A phenylalanine and its nonpolar neighbours form a greasy patch on the helical surface of methylglyoxal synthase from Bacillota, our target. We approach it with a helical minibinder of 66 residues.

Target sequence: MNIGLTAHNSKKTLLESFCIAYKGIFKKHTLIATNATANHIAKATGMKVTSLLPGQMGGSKQMQNMIANNDIDLVIFFHSADLEQDAESMNLAEISRLCDMYNIPLATNIATAESLVLCLDRGDMEWRDYK

Starting binder: HLDRLDAEGAELEMVRRLKRSVRRILSDDALLEQYARENGLSPESAAVQLNEILEILDRAEARMAQ

A model of the two together, with the target as the first chain:
């Protein structure tokens, strides 16, 4: 399964910690992230993470395009509830719209992300293989 | 087979080491303020996030022990 991983700046350590907690599940799958996020997760976990362009160089658009091409099976996006922005912030409304259009599971908080990775590990997302 | 058991032990130790680190930050105001600054958070929001991290690490650790 292809897993898109992204977070706003204030949530990047939360995302890294979540990847540490569930490394045993994540290591079985293809992980995809923008350059800085990919580097941080790889350094923290030792896992291979497919690195897109840096966010400011179009990495956010690359991930959105992969979602729009139905190339991502699960999206985990820990967004800031504050109006905090980095230089190339991922747009929650657009990600949500694309995931709805292609029936892609989306987690925007840690409780949902945990539920979805456990579902993934049980084989409960095999229906994605028939799209 | 022994490599698989070693890998599972290493993953569990990584979780436990991260939990110890998070608890240390929560117990030291200077470390919490540094964490908050590094993550663009208020100290209050940083403490909330660190407790969320502990909760997920506790659940993950429990699942690994099964």
């Amino acid at each position: 399964m292809n897993i898109g991983l992204t977070a706003h700046n204030s949530k990047k350590t939360l995302l890294e910690s979540f990847c540490i907690a569930y490394k045993g599940i994540f290591k079985k799958h293809t992980l995809i992230a923008t350059n800085a996020t990919a580097n941080h997760i790889a350094k923290a976990t030792g896992m291979k993470v497919t690195s897109l362009l840096p966010g400011q160089m179009g990495g956010s658009k690359q991930m959105q395009n992969m979602i729009a091409n139905n190339d991502i099976d699960l999206v985990i996006f820990f967004h800031s509830a504050d109006l905090e922005q980095d230089a190339e912030s991922m747009n929650l409304a657009e990600i949500s719209r694309l995931c709805d259009m292609y029936n892609i599971p989306l987690a925007t908080n840690i409780a949902t992300a945990e539920s979805l990775v456990l579902c993934l590990d049980r084989g409960d997302m095999e229906w994605r293989d028939y799209k | 087979h022994l490599d698989r058991l070693d890998a599972e032990g290493a993953e569990l130790e990584m979780v436990r080491r991260l939990k110890r680190s998070v608890r240390r930050i929560l117990s030291d105001d200077a470390l919490l303020e540094q964490y908050a600054r590094e993550n663009g958070l208020s100290p209050e929001s940083a403490a909330v996030q660190l407790n969320e991290i502990l909760e997920i690490l506790d659940r993950a650790e429990a699942r690994m022990a099964q």

All structures and binding outcomes here are computational estimates, and none has been measured.

The binder's third helix runs past that phenylalanine, target Phe18, while its first helix covers target Ile20 and its second meets target Thr13. Substitutions are always in the binder, and each design is made from, and compared with, the best design so far.

## Design 1

Val15 and Glu52 graze the target, Tyr35 rests on target Thr13, and Arg59 forms a salt bridge with target Glu114. Do Val15 to Pro, Tyr35 to Glu, Glu52 to Asp and Arg59 to Thr compromise binding?

Result: Yes, predicted binding suffers greatly, and no reliable complex emerges. Proline may disrupt the first helix, and threonine cannot keep the salt bridge.

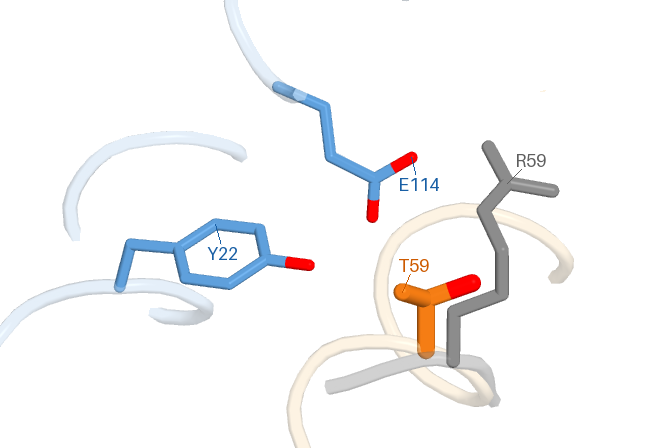
Arg59 to Thr, overlaid on the earlier pose, with the old side chain gray, the new one orange, and target Tyr22 and Glu114 blue. Throughout, dashed lines are the polar contacts of just the one model drawn; only those that persist from model to model count as bonds in the text.

## Design 2

Glu11 pairs with target Lys27, and Val15 brushes target Ile20 and Ala21. Do Glu11 to Leu and Val15 to Glu reduce affinity?

Result: Yes, predicted affinity falls sharply, leaving the binder's placement uncertain. Removing a salt bridge while putting charge beside nonpolar residues is a plausible cause.

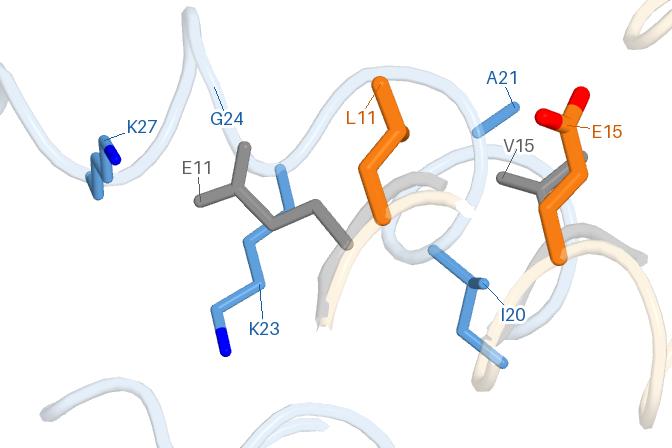
Glu11 to Leu and Val15 to Glu on the earlier pose, near target Ile20, Ala21 and Lys27.

## Design 3

Met14 lies against target Ile20, and Tyr35 against target Thr13. What do you predict Met14 to Glu and Tyr35 to Ser do to engagement?

Result: Stronger engagement is predicted, and both substitutions carry forward. Glu14 still touches target Ile20 and adds a salt bridge to target Lys23, perhaps outweighing Ser35's loss of contact. Binder Ile53 gains target Thr13, while Ile56 loses target Tyr22 and Glu114.

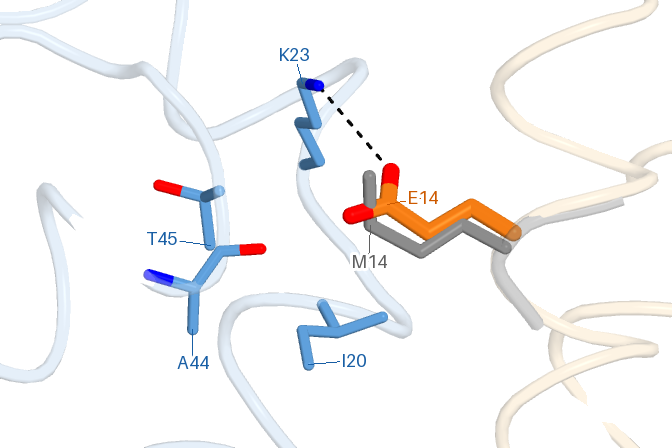
Met14 to Glu, with target Ile20 and Lys23.

## Design 4

Glu14 pairs with target Lys23, Leu41 touches target Ser10, Gln49 hydrogen-bonds to that serine's backbone, and Ile56 meets target Ile110. With Glu14 to Gln, Leu41 to Phe, Gln49 to Val and Ile56 to Glu, is the binder less sticky?

Result: Yes, far less sticky by prediction, with no convincing fit. Lost polar bonds and a charge in the greasy patch could each contribute.

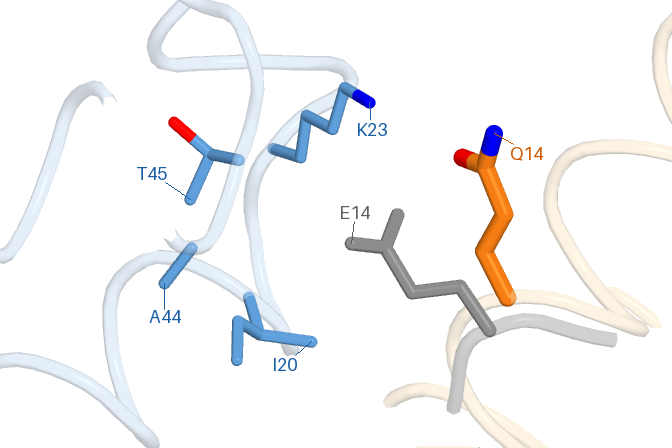
Glu14 to Gln on the earlier pose, beside target Ile20 and Lys23.

## Design 5

Glu11 and Leu41 reach target Lys27 and Ser10 respectively. Ile53 covers target Thr13, Leu14 and Ser17, and Leu57 covers target Ala21. Do Glu11 to Asn, Leu41 to Lys, Ile53 to Leu and Leu57 to Thr compromise binding?

Result: Yes, severely in the prediction, which finds no dependable arrangement. Losing Glu11's charge may compound poorer packing along the third helix.

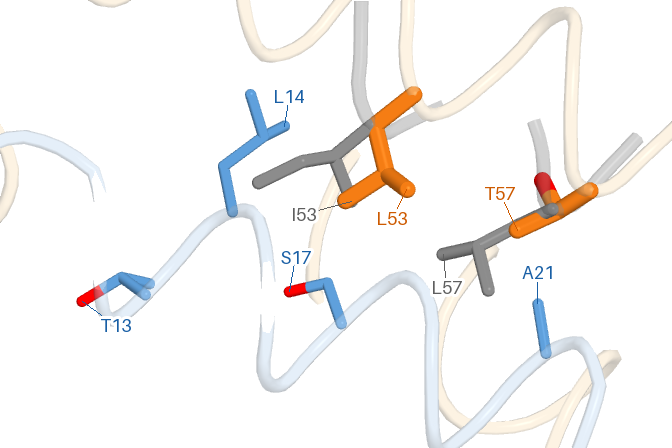
Ile53 to Leu and Leu57 to Thr, with target Leu14, Ser17 and Ala21.

## Design 6

Val15 skims target Ile20 and Ala21, while Asn39 hydrogen-bonds to target Thr13. Do Val15 to Trp and Asn39 to Gln reduce affinity?

Result: Yes, computed affinity drops. Gln39 keeps the bond, and Trp15 touches target Ala21 and bonds to target Ile20's backbone. However, Glu11's salt bridge and some packing by binder Ile53 and Ala60 disappear, suggesting that the bulky ring nudges the binder aside.

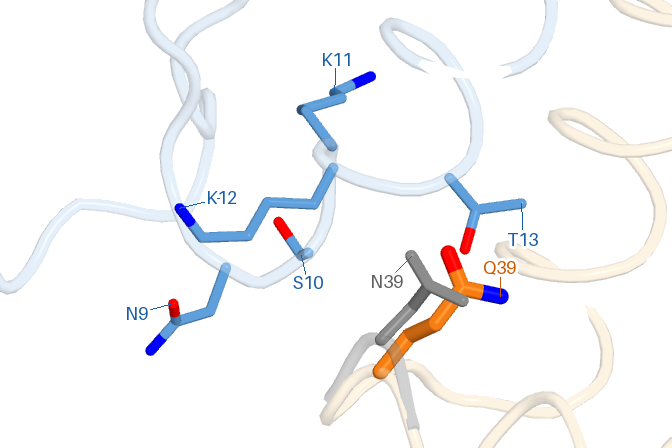
Asn39 to Gln, with target Ser10 and Thr13.

## Design 7

Loop residue Leu41 leans on target Ser10, and Ile56 on target Ile110. What follows for engagement from Leu41 to Asn and Ile56 to Lys?

Result: Much weaker engagement is expected, without a trustworthy bound structure. Lysine, like glutamate earlier, probably suits the nonpolar surroundings of position 56 poorly, though neither is tested alone.

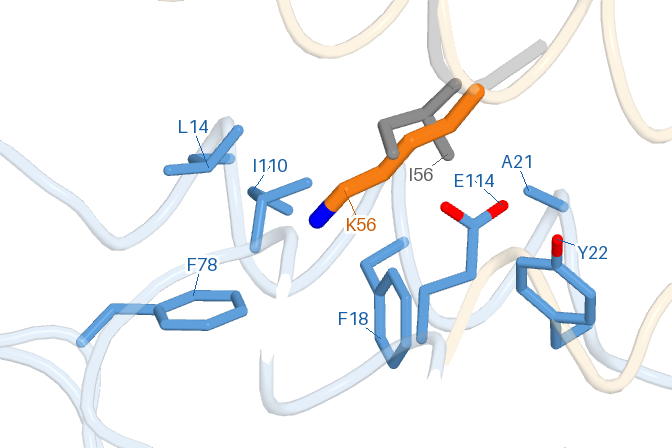
Ile56 to Lys on the earlier pose, among target Phe18, Tyr22, Ile110 and Glu114.

## Design 8

Ile53 spans target Thr13, Leu14 and Ser17, one helical turn from Ile56 on target Ile110. With Ile53 to Tyr and Ile56 to Asp, does the binder become less sticky?

Result: Yes, much less sticky as modelled, and its position is unresolved. Tyrosine may crowd the target helix, while aspartate is costly to bury.

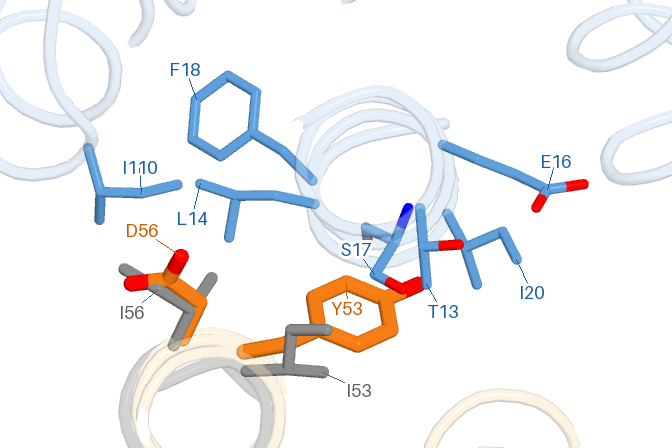
Ile53 to Tyr and Ile56 to Asp on the earlier pose, facing target Leu14, Ser17, Phe18 and Ile110.

## Design 9

Asn39 bonds to target Thr13, which Ile53 also touches. Do Asn39 to Arg and Ile53 to Met compromise binding?

Result: Yes, predicted binding weakens. Met53 keeps isoleucine's partners, and binder Ile56 even gains target Phe18, Tyr22 and Glu114, but Arg39 touches the threonine without a hydrogen bond. That loss, or the cost of immobilizing flexible side chains, may be responsible.

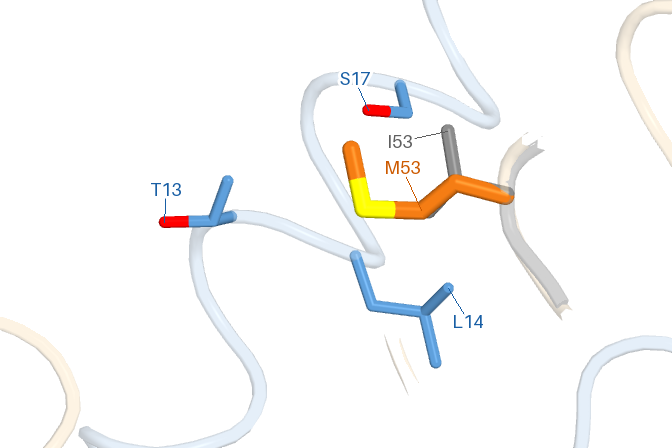
Ile53 to Met, with target Thr13, Leu14 and Ser17.

## Design 10

Arg4 and Ser35 have no lasting partners, Glu14 meets target Ile20 and Lys23, and Glu52 grazes target Leu14. Do Arg4 to Glu, Glu14 to His, Ser35 to Tyr and Glu52 to Gln reduce affinity?

Result: No, predicted affinity rises, and all four carry forward. Tyr35 takes over packing against target Thr13 from Ile53, and His14 keeps target Ile20 without the salt bridge. Binder Glu11 gains target Lys23, and Ile56 gains target Phe18. Glu4 stays out of contact. Neutral Gln52, brushing target Leu14 and Ile110, may suit them better than a charge, but no substitution can be credited alone.

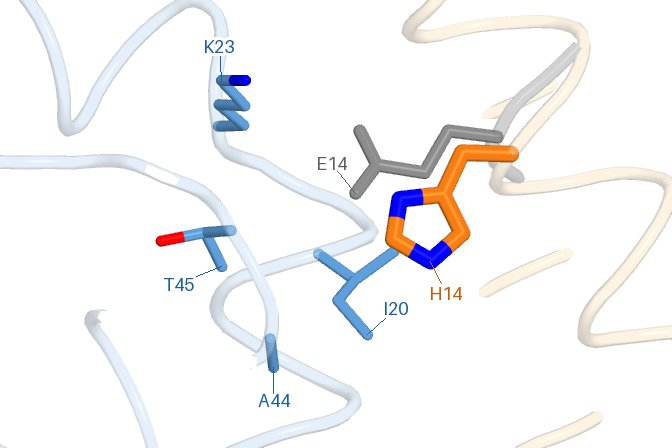
Glu14 to His, with target Ile20 and Lys23.

## Design 11

Leu41 contacts target Ser10, and Leu57 sits against target Ala21. How would you expect Leu41 to Ala and Leu57 to Pro to affect engagement?

Result: Far weaker engagement is predicted, with no credible complex. Proline lacks the backbone hydrogen that helices rely on, so it probably distorts the third helix.

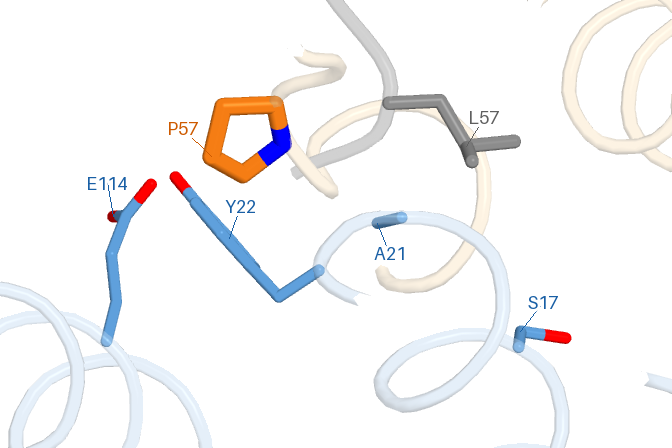
Leu57 to Pro on the earlier pose, near target Ser17 and Ala21.

## Design 12

Glu11 meets target Lys23 and Lys27, Asn39 bonds to target Thr13, Ala60 nestles against target Ala21 and Tyr22, and Ala62 has no regular partner. Do Glu11 to Thr, Asn39 to Arg, Ala60 to Gln and Ala62 to Arg make the binder less sticky?

Result: Yes, it is predicted to be far less sticky. Arg39 keeps the hydrogen bond this time, and Gln60 adds one to target Ala21's backbone. Thr11 loses the salt bridge, which may matter more.

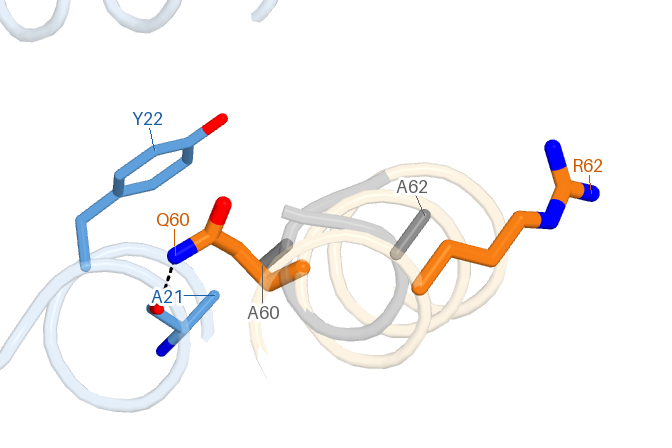
Ala60 to Gln and Ala62 to Arg, with target Ala21 and Tyr22.

## Design 13

Glu11 and Arg59 pair with target Lys27 and Glu114, while Tyr35 and Leu41 touch target Thr13 and Ser10. Do Glu11 to Asp, Tyr35 to His, Leu41 to Trp and Arg59 to Ile compromise binding?

Result: Yes, computed binding is much poorer. Trp41 bonds to target Ser10 and reaches target Lys11 and Asp82, but the binder shifts, and its His14 and Leu18 leave target Ile20. The new contacts apparently cannot repay this and the lost salt bridges.

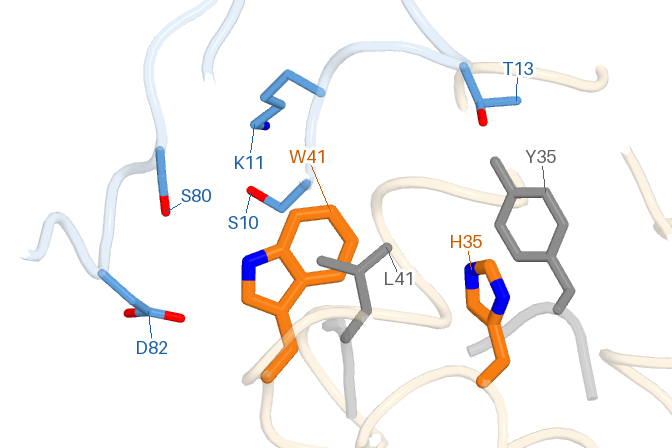
Leu41 to Trp and Tyr35 to His, with target Ser10, Lys11, Thr13 and Asp82.

## Design 14

Asn39 bonds to target Thr13, and Ala60 fits against target Ala21 and Tyr22. Do Asn39 to His and Ala60 to Val reduce affinity?

Result: Yes, modelled affinity declines. Both keep their partners, His39 adds target Ser10, and binder Arg63 pairs with target Glu114. Yet Ile56 loses target Phe18, perhaps because valine props the helix away.

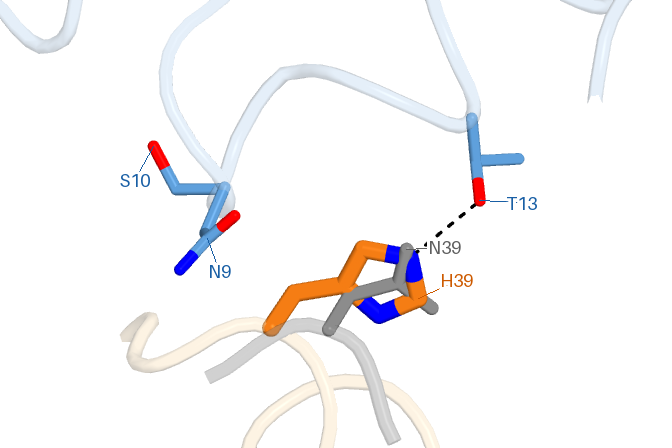
Asn39 to His, with target Asn9, Ser10 and Thr13.

## Design 15

Ile53 covers target Leu14 and Ser17, and Ile56 sits among target Phe18, Tyr22, Ile110 and Glu114. What happens to engagement with Ile53 to Ala and Ile56 to Val?

Result: It is predicted to be much weaker. Ala53 hardly reaches its partners, and Val56 loses target Glu114, which binder Arg63 now pairs with. Both replacements are nonpolar, suggesting that filling the space matters too.

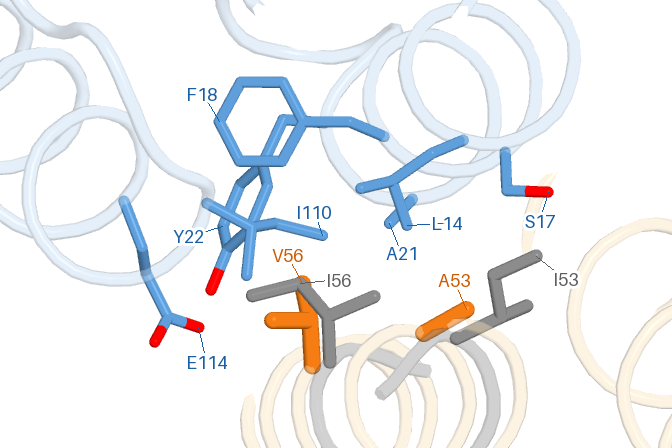
Ile56 to Val and Ile53 to Ala, with target Leu14, Ser17, Phe18 and Ile110.

## Design 16

His14 touches target Ile20, Leu41 target Ser10, Ile53 target Leu14 and Ser17, and Arg59 target Glu114. With His14 to Met, Leu41 to Glu, Ile53 to Asn and Arg59 to Trp, is the binder less sticky?

Result: Yes, predicted stickiness plunges, and no clear binding mode remains. The starting design accommodates Met14, so suspicion falls on the others, including polar Asn53 facing a leucine.

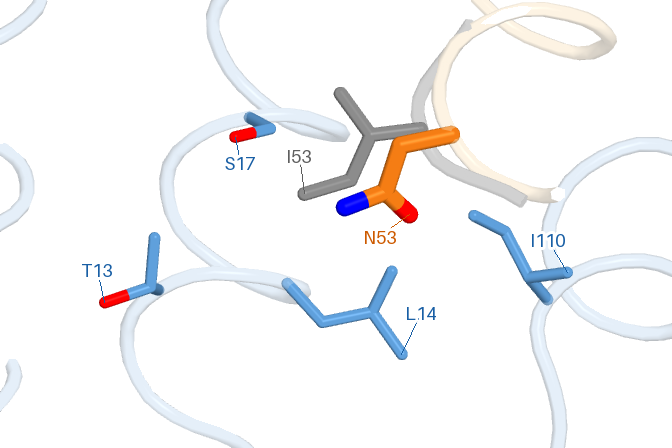
Ile53 to Asn on the earlier pose, beside target Leu14 and Ser17.

## Design 17

Asn39 bonds to target Thr13, while Gln49 bonds to target Ser10's backbone and touches target Leu14. Do Asn39 to Asp and Gln49 to Asn compromise binding?

Result: Yes, greatly by prediction, and the binder cannot be placed reliably. Aspartate's side chain cannot donate a hydrogen bond and asparagine is shorter than glutamine, so these modest changes may break the polar anchors.

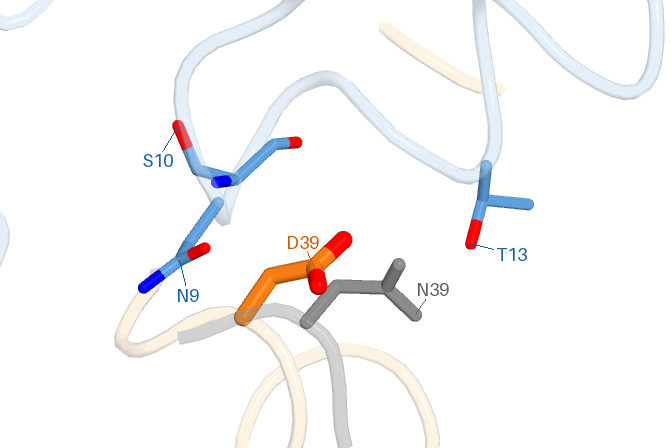
Asn39 to Asp on the earlier pose, near target Ser10 and Thr13.

## Design 18

Gln49 holds target Ser10 and Leu14, and Arg63 lies against target Leu118. Do Gln49 to Phe and Arg63 to Pro reduce affinity?

Result: Yes, expected affinity drops steeply, with no well-defined complex. Phenylalanine cannot replace the hydrogen bond, and proline may fray the helix end.

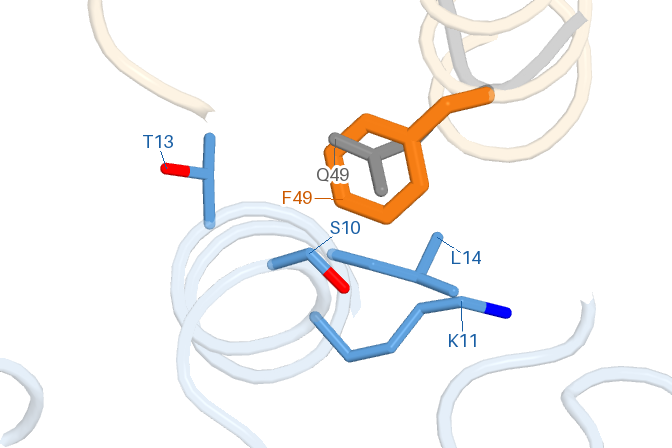
Gln49 to Phe on the earlier pose, beside target Ser10 and Leu14.

## Design 19

Leu41 touches target Ser10, Ser45 skims target Asp82, Ile56 fills the patch around target Phe18, and Leu57 covers target Ala21. What engagement do you predict after Leu41 to Ile, Ser45 to Ala, Ile56 to Met and Leu57 to Gly?

Result: Weaker engagement is predicted. Met56 stays in the patch and adds target Ser17 and Ala21, but Gly57 loses contact, Ile41 nearly does, and binder His14 leaves target Ile20. Glycine may also loosen the helix.

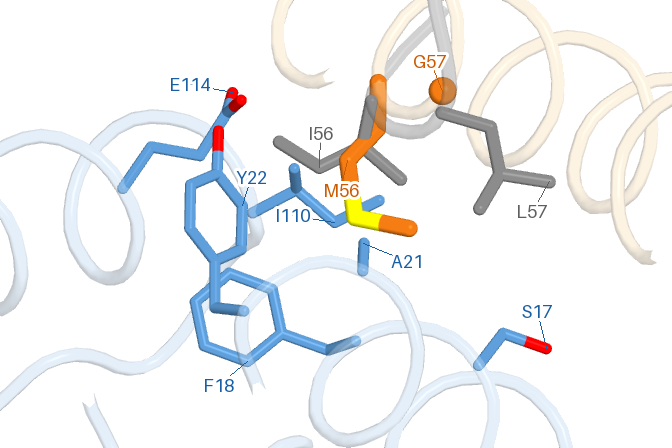
Ile56 to Met and Leu57 to Gly, with target Phe18, Ala21, Tyr22 and Ile110.

## What does this target want?

Design 10 is the best overall, with predicted binding far better than at the start. Its net substitutions are Arg4 to Glu, Met14 to His and Glu52 to Gln.

Final binder: HLDELDAEGAELEHVRRLKRSVRRILSDDALLEQYARENGLSPESAAVQLNQILEILDRAEARMAQ

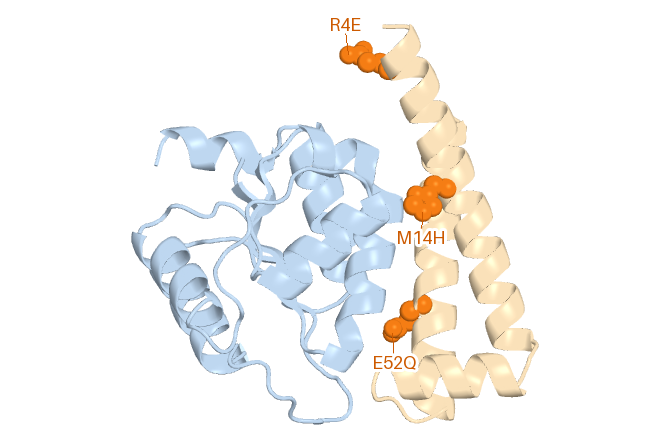
The final complex, with the target pale blue, the binder pale orange, and side chains that differ from the start as orange spheres.

The predictions favor a nonpolar face on the binder's third helix: Ile53 against target Leu14 and Ser17, Ile56 among target Phe18, Tyr22 and Ile110, and Leu57 and a small Ala60 over target Ala21. Alongside, binder His14 and Leu18 cover target Ile20, Tyr35 meets target Thr13, and Leu41 meets target Ser10.

Around this core they favor polar groups with the appropriate reach: the amides of binder Asn39 and Gln49 for target Thr13 and the Ser10 backbone, acidic Glu11 for target Lys27, and basic Arg59 for target Glu114.

They disfavor proline in the helices, charge at position 56, shrinking the central isoleucines, and bulk that adds contacts at the expense of existing ones. Because every design combines substitutions, each preference for a single position remains an inference.